# A nanobody interface on a putative bacterial adenylyl-sulfate kinase

Target, a putative adenylyl-sulfate kinase from bacteria: MVIWIIGLSGAGKTTLADAVVATARSGGAAVVLVDGDVIRETFGNDLGHSLEDRRRNAERIMRLCRWLDSQGVHVVCAILSLFPEHRKWMRENVKAYHEVYIDAPLHQLQARDVKGLYARYATGQTQQVAGLDLEFPEPEFPDTLIRNDGSETGLLDHATPLARLLMPA

Starting nanobody: QVQLAESGGGLVQPGGSLRLSCSASGGISGFLVVGWYRQAPGKQRELVASIDIENGDNTNYADSVKGRFTISRDNVEKRVYLEMNNLKPEDTAVYYCNAVSDDNEYWGQGTQVTVSS

The site combined helical target residues, including K13, D37, R54 and R120, with loops around S9, H49 and T126. All three nanobody CDRs and parts of the framework reached it. Numbering runs sequentially along each chain, without an antibody scheme.

Every structure here was modelled, and every statement about binding rests on computation rather than measurement. Each round made replacements in the best nanobody so far, the template, and was compared with it.

## CDR1 and CDR3

Round 1 combined L32K in CDR1 with Y106W in CDR3, and predicted affinity rose. Binder L32 had rested against target H49. The longer lysine kept that contact, reached target L117 and T126, and hydrogen-bonded to the backbone of Q127 and Q128, despite the like charge of nearby R54. Binder W106 only grazed target D37, losing the tyrosine's hydrogen bond. Elsewhere, binder D103 gained a salt bridge with target K13. The contacts pointed to the lysine as the likelier contributor, though the pair was tested together. This design became the template.

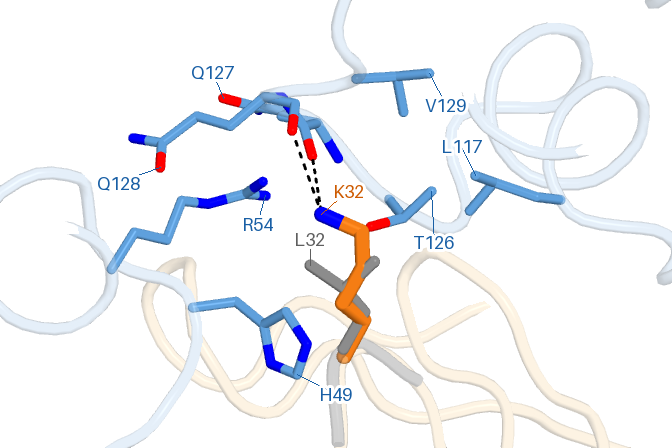
L32K near target H49, R54, L117 and T126 to V129, with the old side chain gray, the new one orange and target residues blue. In every panel, a dashed line is a polar contact in that particular model; the text goes by what most predictions agree on, which may be fewer bonds.

Round 2, F31W with D103R, ranked far worse and gave no reliable pose. Binder F31 had scarcely met target H49, whereas D103 had paired with target K13. Arginine would turn that attraction into repulsion, a plausible cause, though the larger tryptophan could also have mattered.

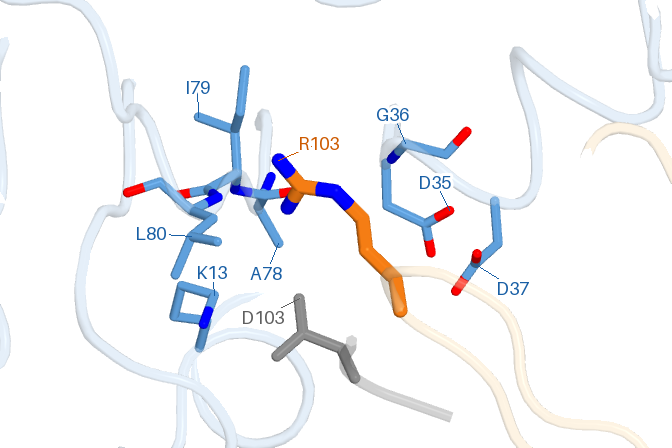
D103R, overlaid on the template's pose, near target K13, D37 and L80.

In round 3, G27I and E105Y were predicted to weaken binding greatly, leaving the placement uncertain. Binder G27 had only brushed target N45, while E105 had lain against target K115 and formed a salt bridge with R120. Tyrosine removed that charge, and isoleucine may have restricted a flexible CDR1 backbone.

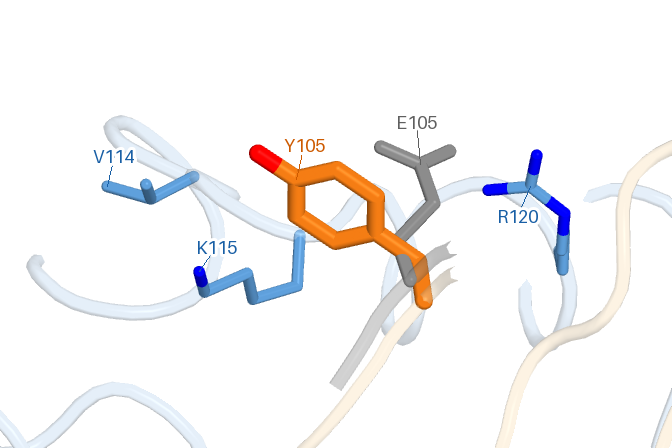
E105Y, overlaid on the template's pose, beside target V114, K115 and R120.

W106N alone, in round 4, underperformed badly in silico, with no dependable complex. The tryptophan's faint contact with target D37 did not explain so large a loss. An aromatic ring here may have supported the shape of CDR3.

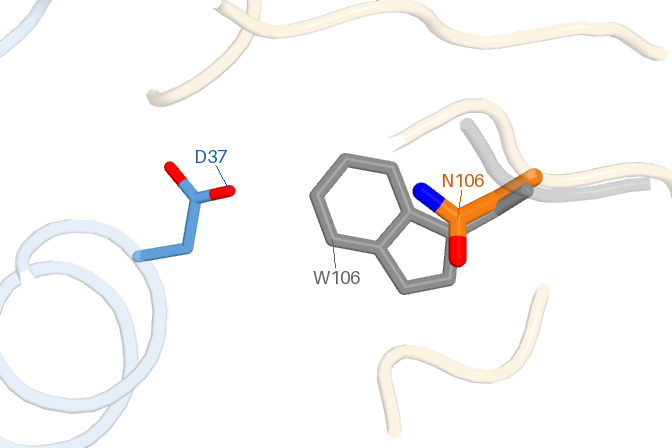
W106N beside target D37.

Round 5 paired K32I with the reversion W106Y and ranked worse. The binder's tyrosine recovered its hydrogen bond and packing with target D37. However, I32 touched only target H49, giving up the lysine's reach to L117 and the T126 to Q128 loop.

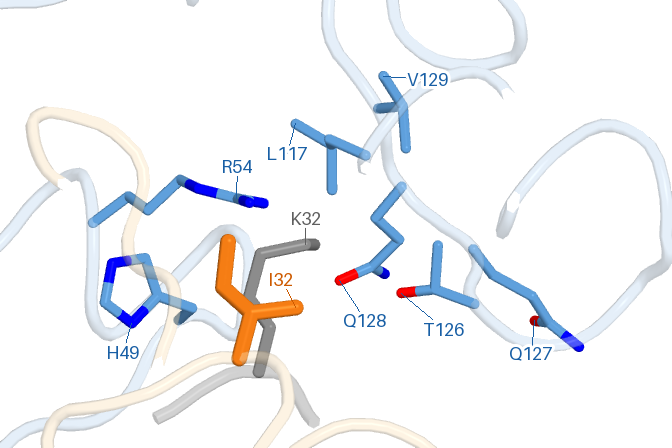
K32I among target H49, R54, L117 and T126 to V129.

Round 6 made K32I by itself, and predicted affinity fell steeply, with no trustworthy pose. This isolated the value of the lysine, probably its reach and its hydrogen bonds to the target backbone. With isoleucine at binder position 32, Y106 had fared better than W106, so tryptophan was not an established improvement. The round 1 template stayed.

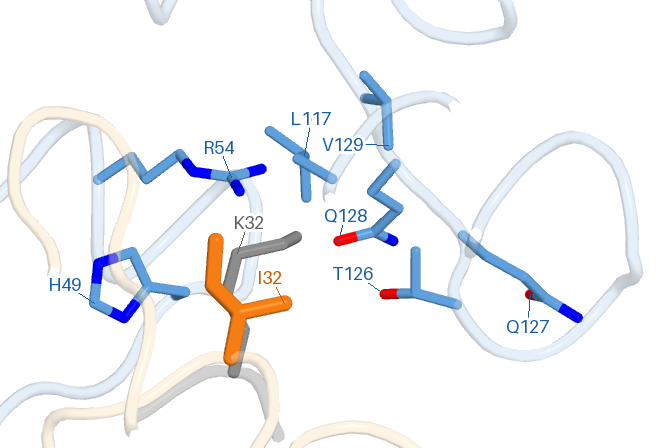
The single replacement K32I, with target H49, R54, L117 and T126 to V129.

## The loops facing target H49 and the charged patch

E54I and S101I, in round 7, were computed to be strongly unfavorable, and the complex was not placed with confidence. Binder E54 in CDR2 had lain against target G48 and H49 and hydrogen-bonded to the backbone of H49 and S50. Binder S101 had hydrogen-bonded to target D37. Isoleucine's side chain could make none of these bonds, but the two effects were not separated.

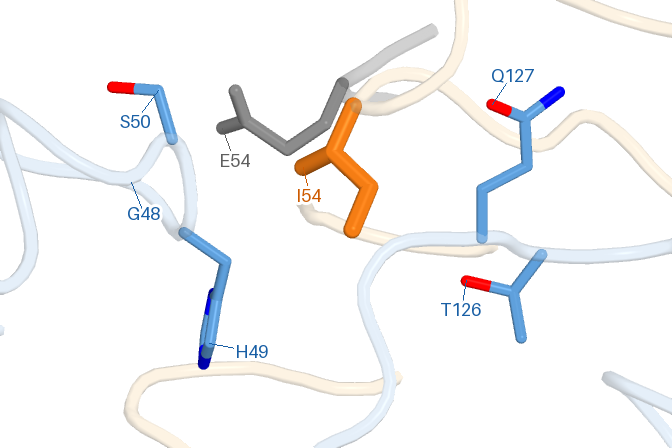
E54I, overlaid on the template's pose, near target G48, H49, S50, T126 and Q127.

Round 8 introduced only D102M, which ranked far worse and yielded no credible pose. Binder D102 had formed a salt bridge with target R54, packed against H49 and bonded through its backbone to S9. Methionine is longer and neutral, so losing the charge partner for R54 was the likeliest explanation.

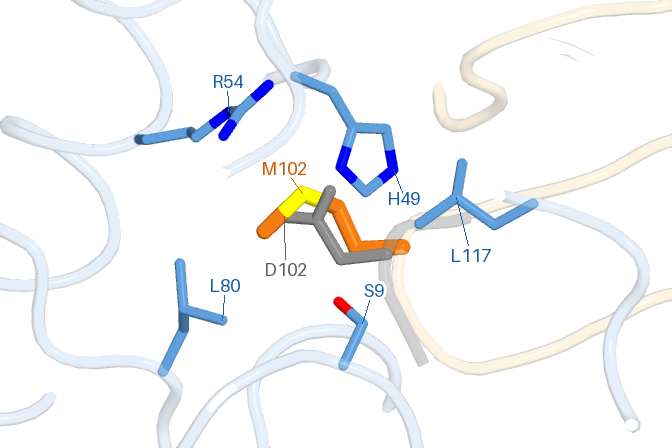
D102M among target S9, H49, R54, L80 and L117.

In round 9, G26A with F31W sharply lowered predicted affinity and left the binding mode unresolved. Binder G26 had made a backbone hydrogen bond to target N45, possibly in a geometry that suited glycine. F31W had now appeared in two much poorer designs, but never alone, and its parent's marginal contact with target H49 offered no explanation.

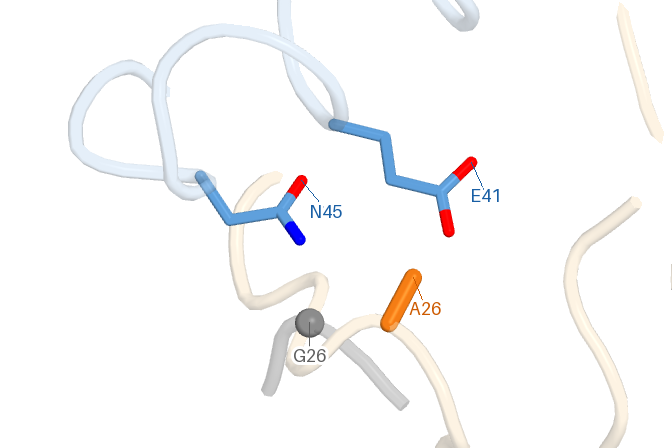
G26A, overlaid on the template's pose, near target E41 and N45.

Round 10, V100D with D103W, fell far below the template in the ranking, again without a firm pose. Binder V100 had packed against target L117 and R120, a contact that aspartate probably suited poorly despite the arginine's opposite charge. Tryptophan at 103 removed the salt bridge to target K13 and added considerable bulk.

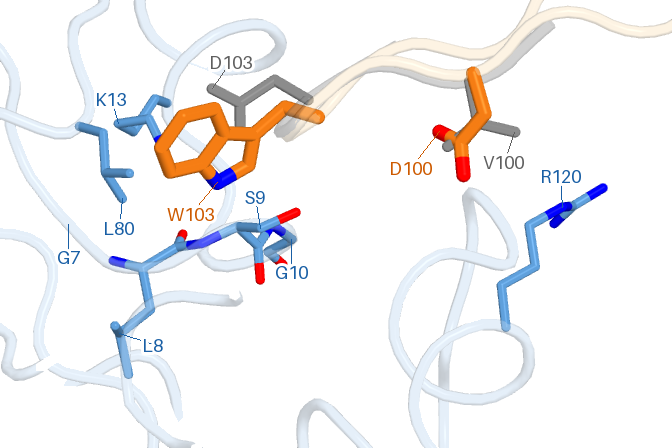
D103W and V100D, overlaid on the template's pose, with target G7 to G10, K13, L80 and R120.

## CDR2 and the target's H49 and Q127 loops

Round 11 made the single replacement E54S, which outperformed the template in silico. Serine still rested on target H49. It lost the glutamate's backbone partners, but also removed a negative charge close to target D53. Binder K32 and D52 gained hydrogen bonds to target T126, although K32 lost its bond to Q128. Relief of repulsion and a closer fit may both have helped. Glutamate was thus dispensable, which suggested that round 7 had suffered from isoleucine's shape or greasiness, or from S101I. S54 was carried forward.

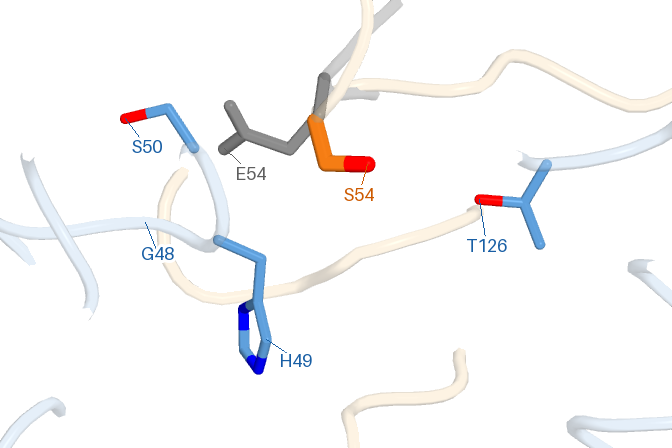
E54S near target G48, H49, S50 and T126.

N55H, in round 12, left the ranking essentially unchanged. Like the binder's asparagine, histidine hydrogen-bonded to target Q127. Its ring added packing there without a clear benefit, and the template kept N55.

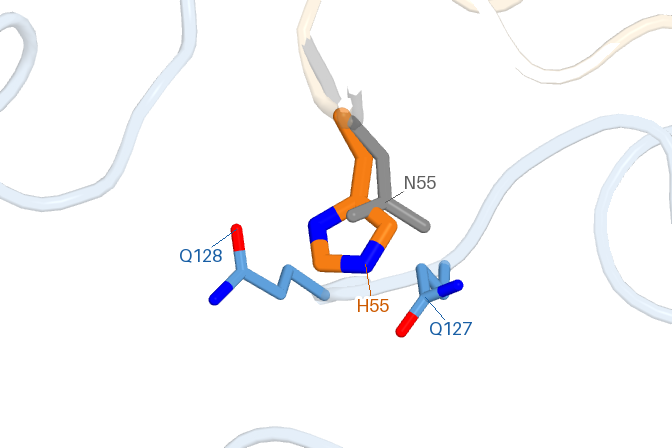
N55H beside target Q127 and Q128.

## The CDR3 tip and CDR1

Round 13 combined D102Y and D103H, which were predicted to weaken binding severely and produced no reliable model of the complex. The binder's adjacent aspartates had paired with target R54 and K13, respectively. Neither ring supplied a negative charge, consistent with the earlier losses at both positions.

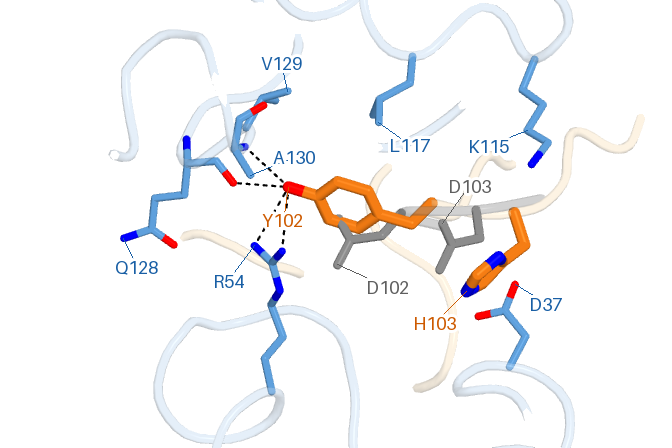
D102Y and D103H, with target D37, R54, K115, L117 and Q128 to A130.

K32Y with S101L ranked far worse in round 14, and the pose was uncertain. Binder K32 had been hydrogen-bonding to target T126 and the Q127 backbone, which a rigid ring would probably struggle to reproduce. Leucine also removed the hydroxyl that binder S101 had offered to target D37.

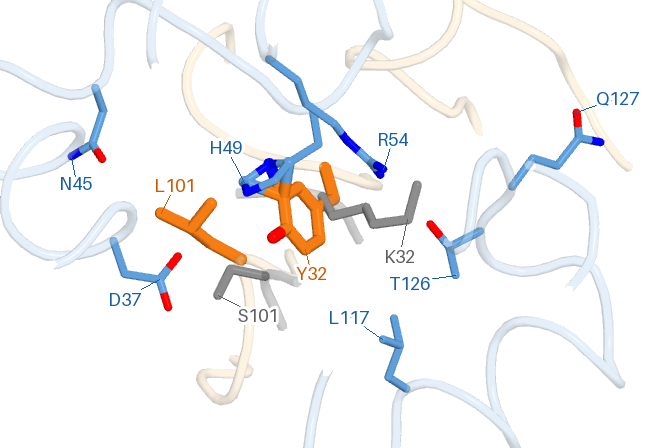
K32Y and S101L, with target D37, N45, H49, R54, L117, T126 and Q127.

Round 15, S29M with S101I, was computed to be highly unfavorable, with no convincing placement. Binder S29 had only skimmed target N45, L47 and G48. Every design with a hydrophobic residue at binder position 101 had now fared badly, suggesting a need for a small polar partner for target D37, though each carried another replacement.

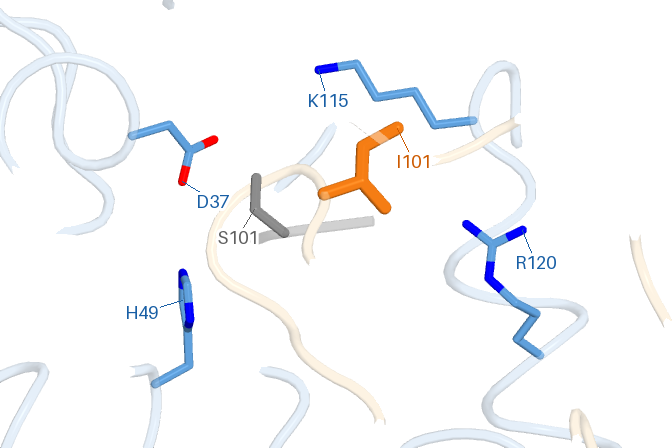
S101I near target D37, H49, K115 and R120.

In round 16, S29N and V33L together raised predicted affinity. Binder N29, like the serine, made only light contact, with target N45 and G48. Binder V33 had packed against target T126, and the longer leucine also reached R120 and Q125. Binder K32 regained its bond to the target's Q128 backbone and S54 formed one with Q128, while framework S50 and N60 lost contact with target Q125. The leucine's wider packing was the more evident explanation, but neither replacement was isolated. Both were kept.

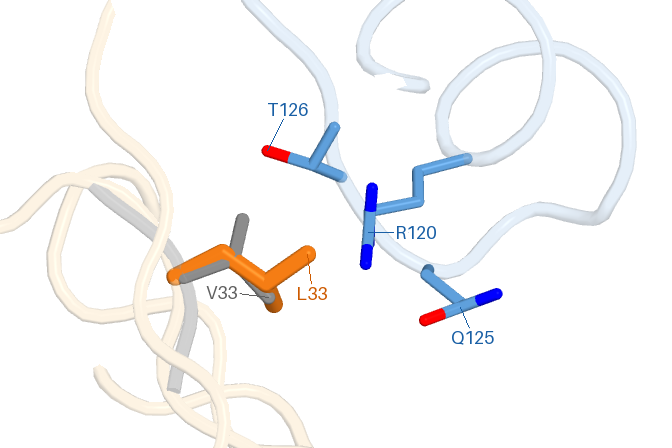
V33L against target R120, Q125 and T126.

## The whole interface

The round 16 design was the best overall, carrying S29N, L32K, V33L, E54S and Y106W. It ranked far better than the starting nanobody, and its predicted interface was moderately confident.

Final nanobody: QVQLAESGGGLVQPGGSLRLSCSASGGINGFKLVGWYRQAPGKQRELVASIDISNGDNTNYADSVKGRFTISRDNVEKRVYLEMNNLKPEDTAVYYCNAVSDDNEWWGQGTQVTVSS

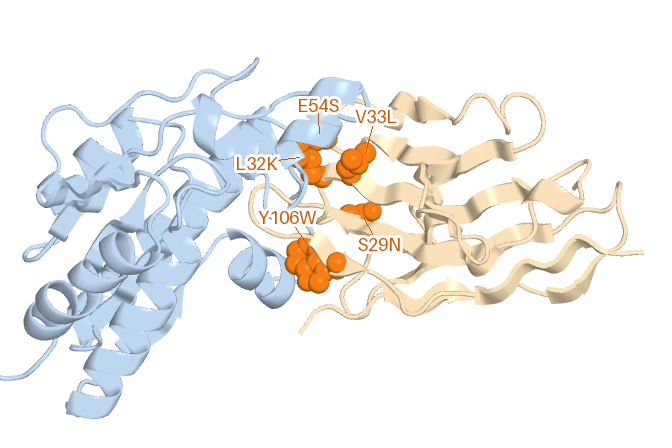
The final complex, with the target pale blue, the nanobody pale orange and side chains that differ from the start as orange spheres.

The predictions favored a long, flexible hydrogen-bond donor, lysine, at binder position 32, spanning target H49 and the T126 to Q128 loop. Beside it they favored leucine at 33, against target R120, Q125 and T126, and a small neutral serine at 54. In CDR3 they favored aspartate at 102, facing target R54, and an aromatic residue at 106. Evidence from paired replacements also supported keeping binder D103 for target K13, E105 and V100 for R120, and S101 for D37. Binder position 55 accepted either asparagine or histidine.

The changes to avoid, by these predictions, were removing the CDR3 acids, placing hydrophobic residues at 32 or 101, and swapping the ring at 106 for asparagine. Enlarging binder G26, G27 or F31 also looked risky, although none of those changes was tested alone.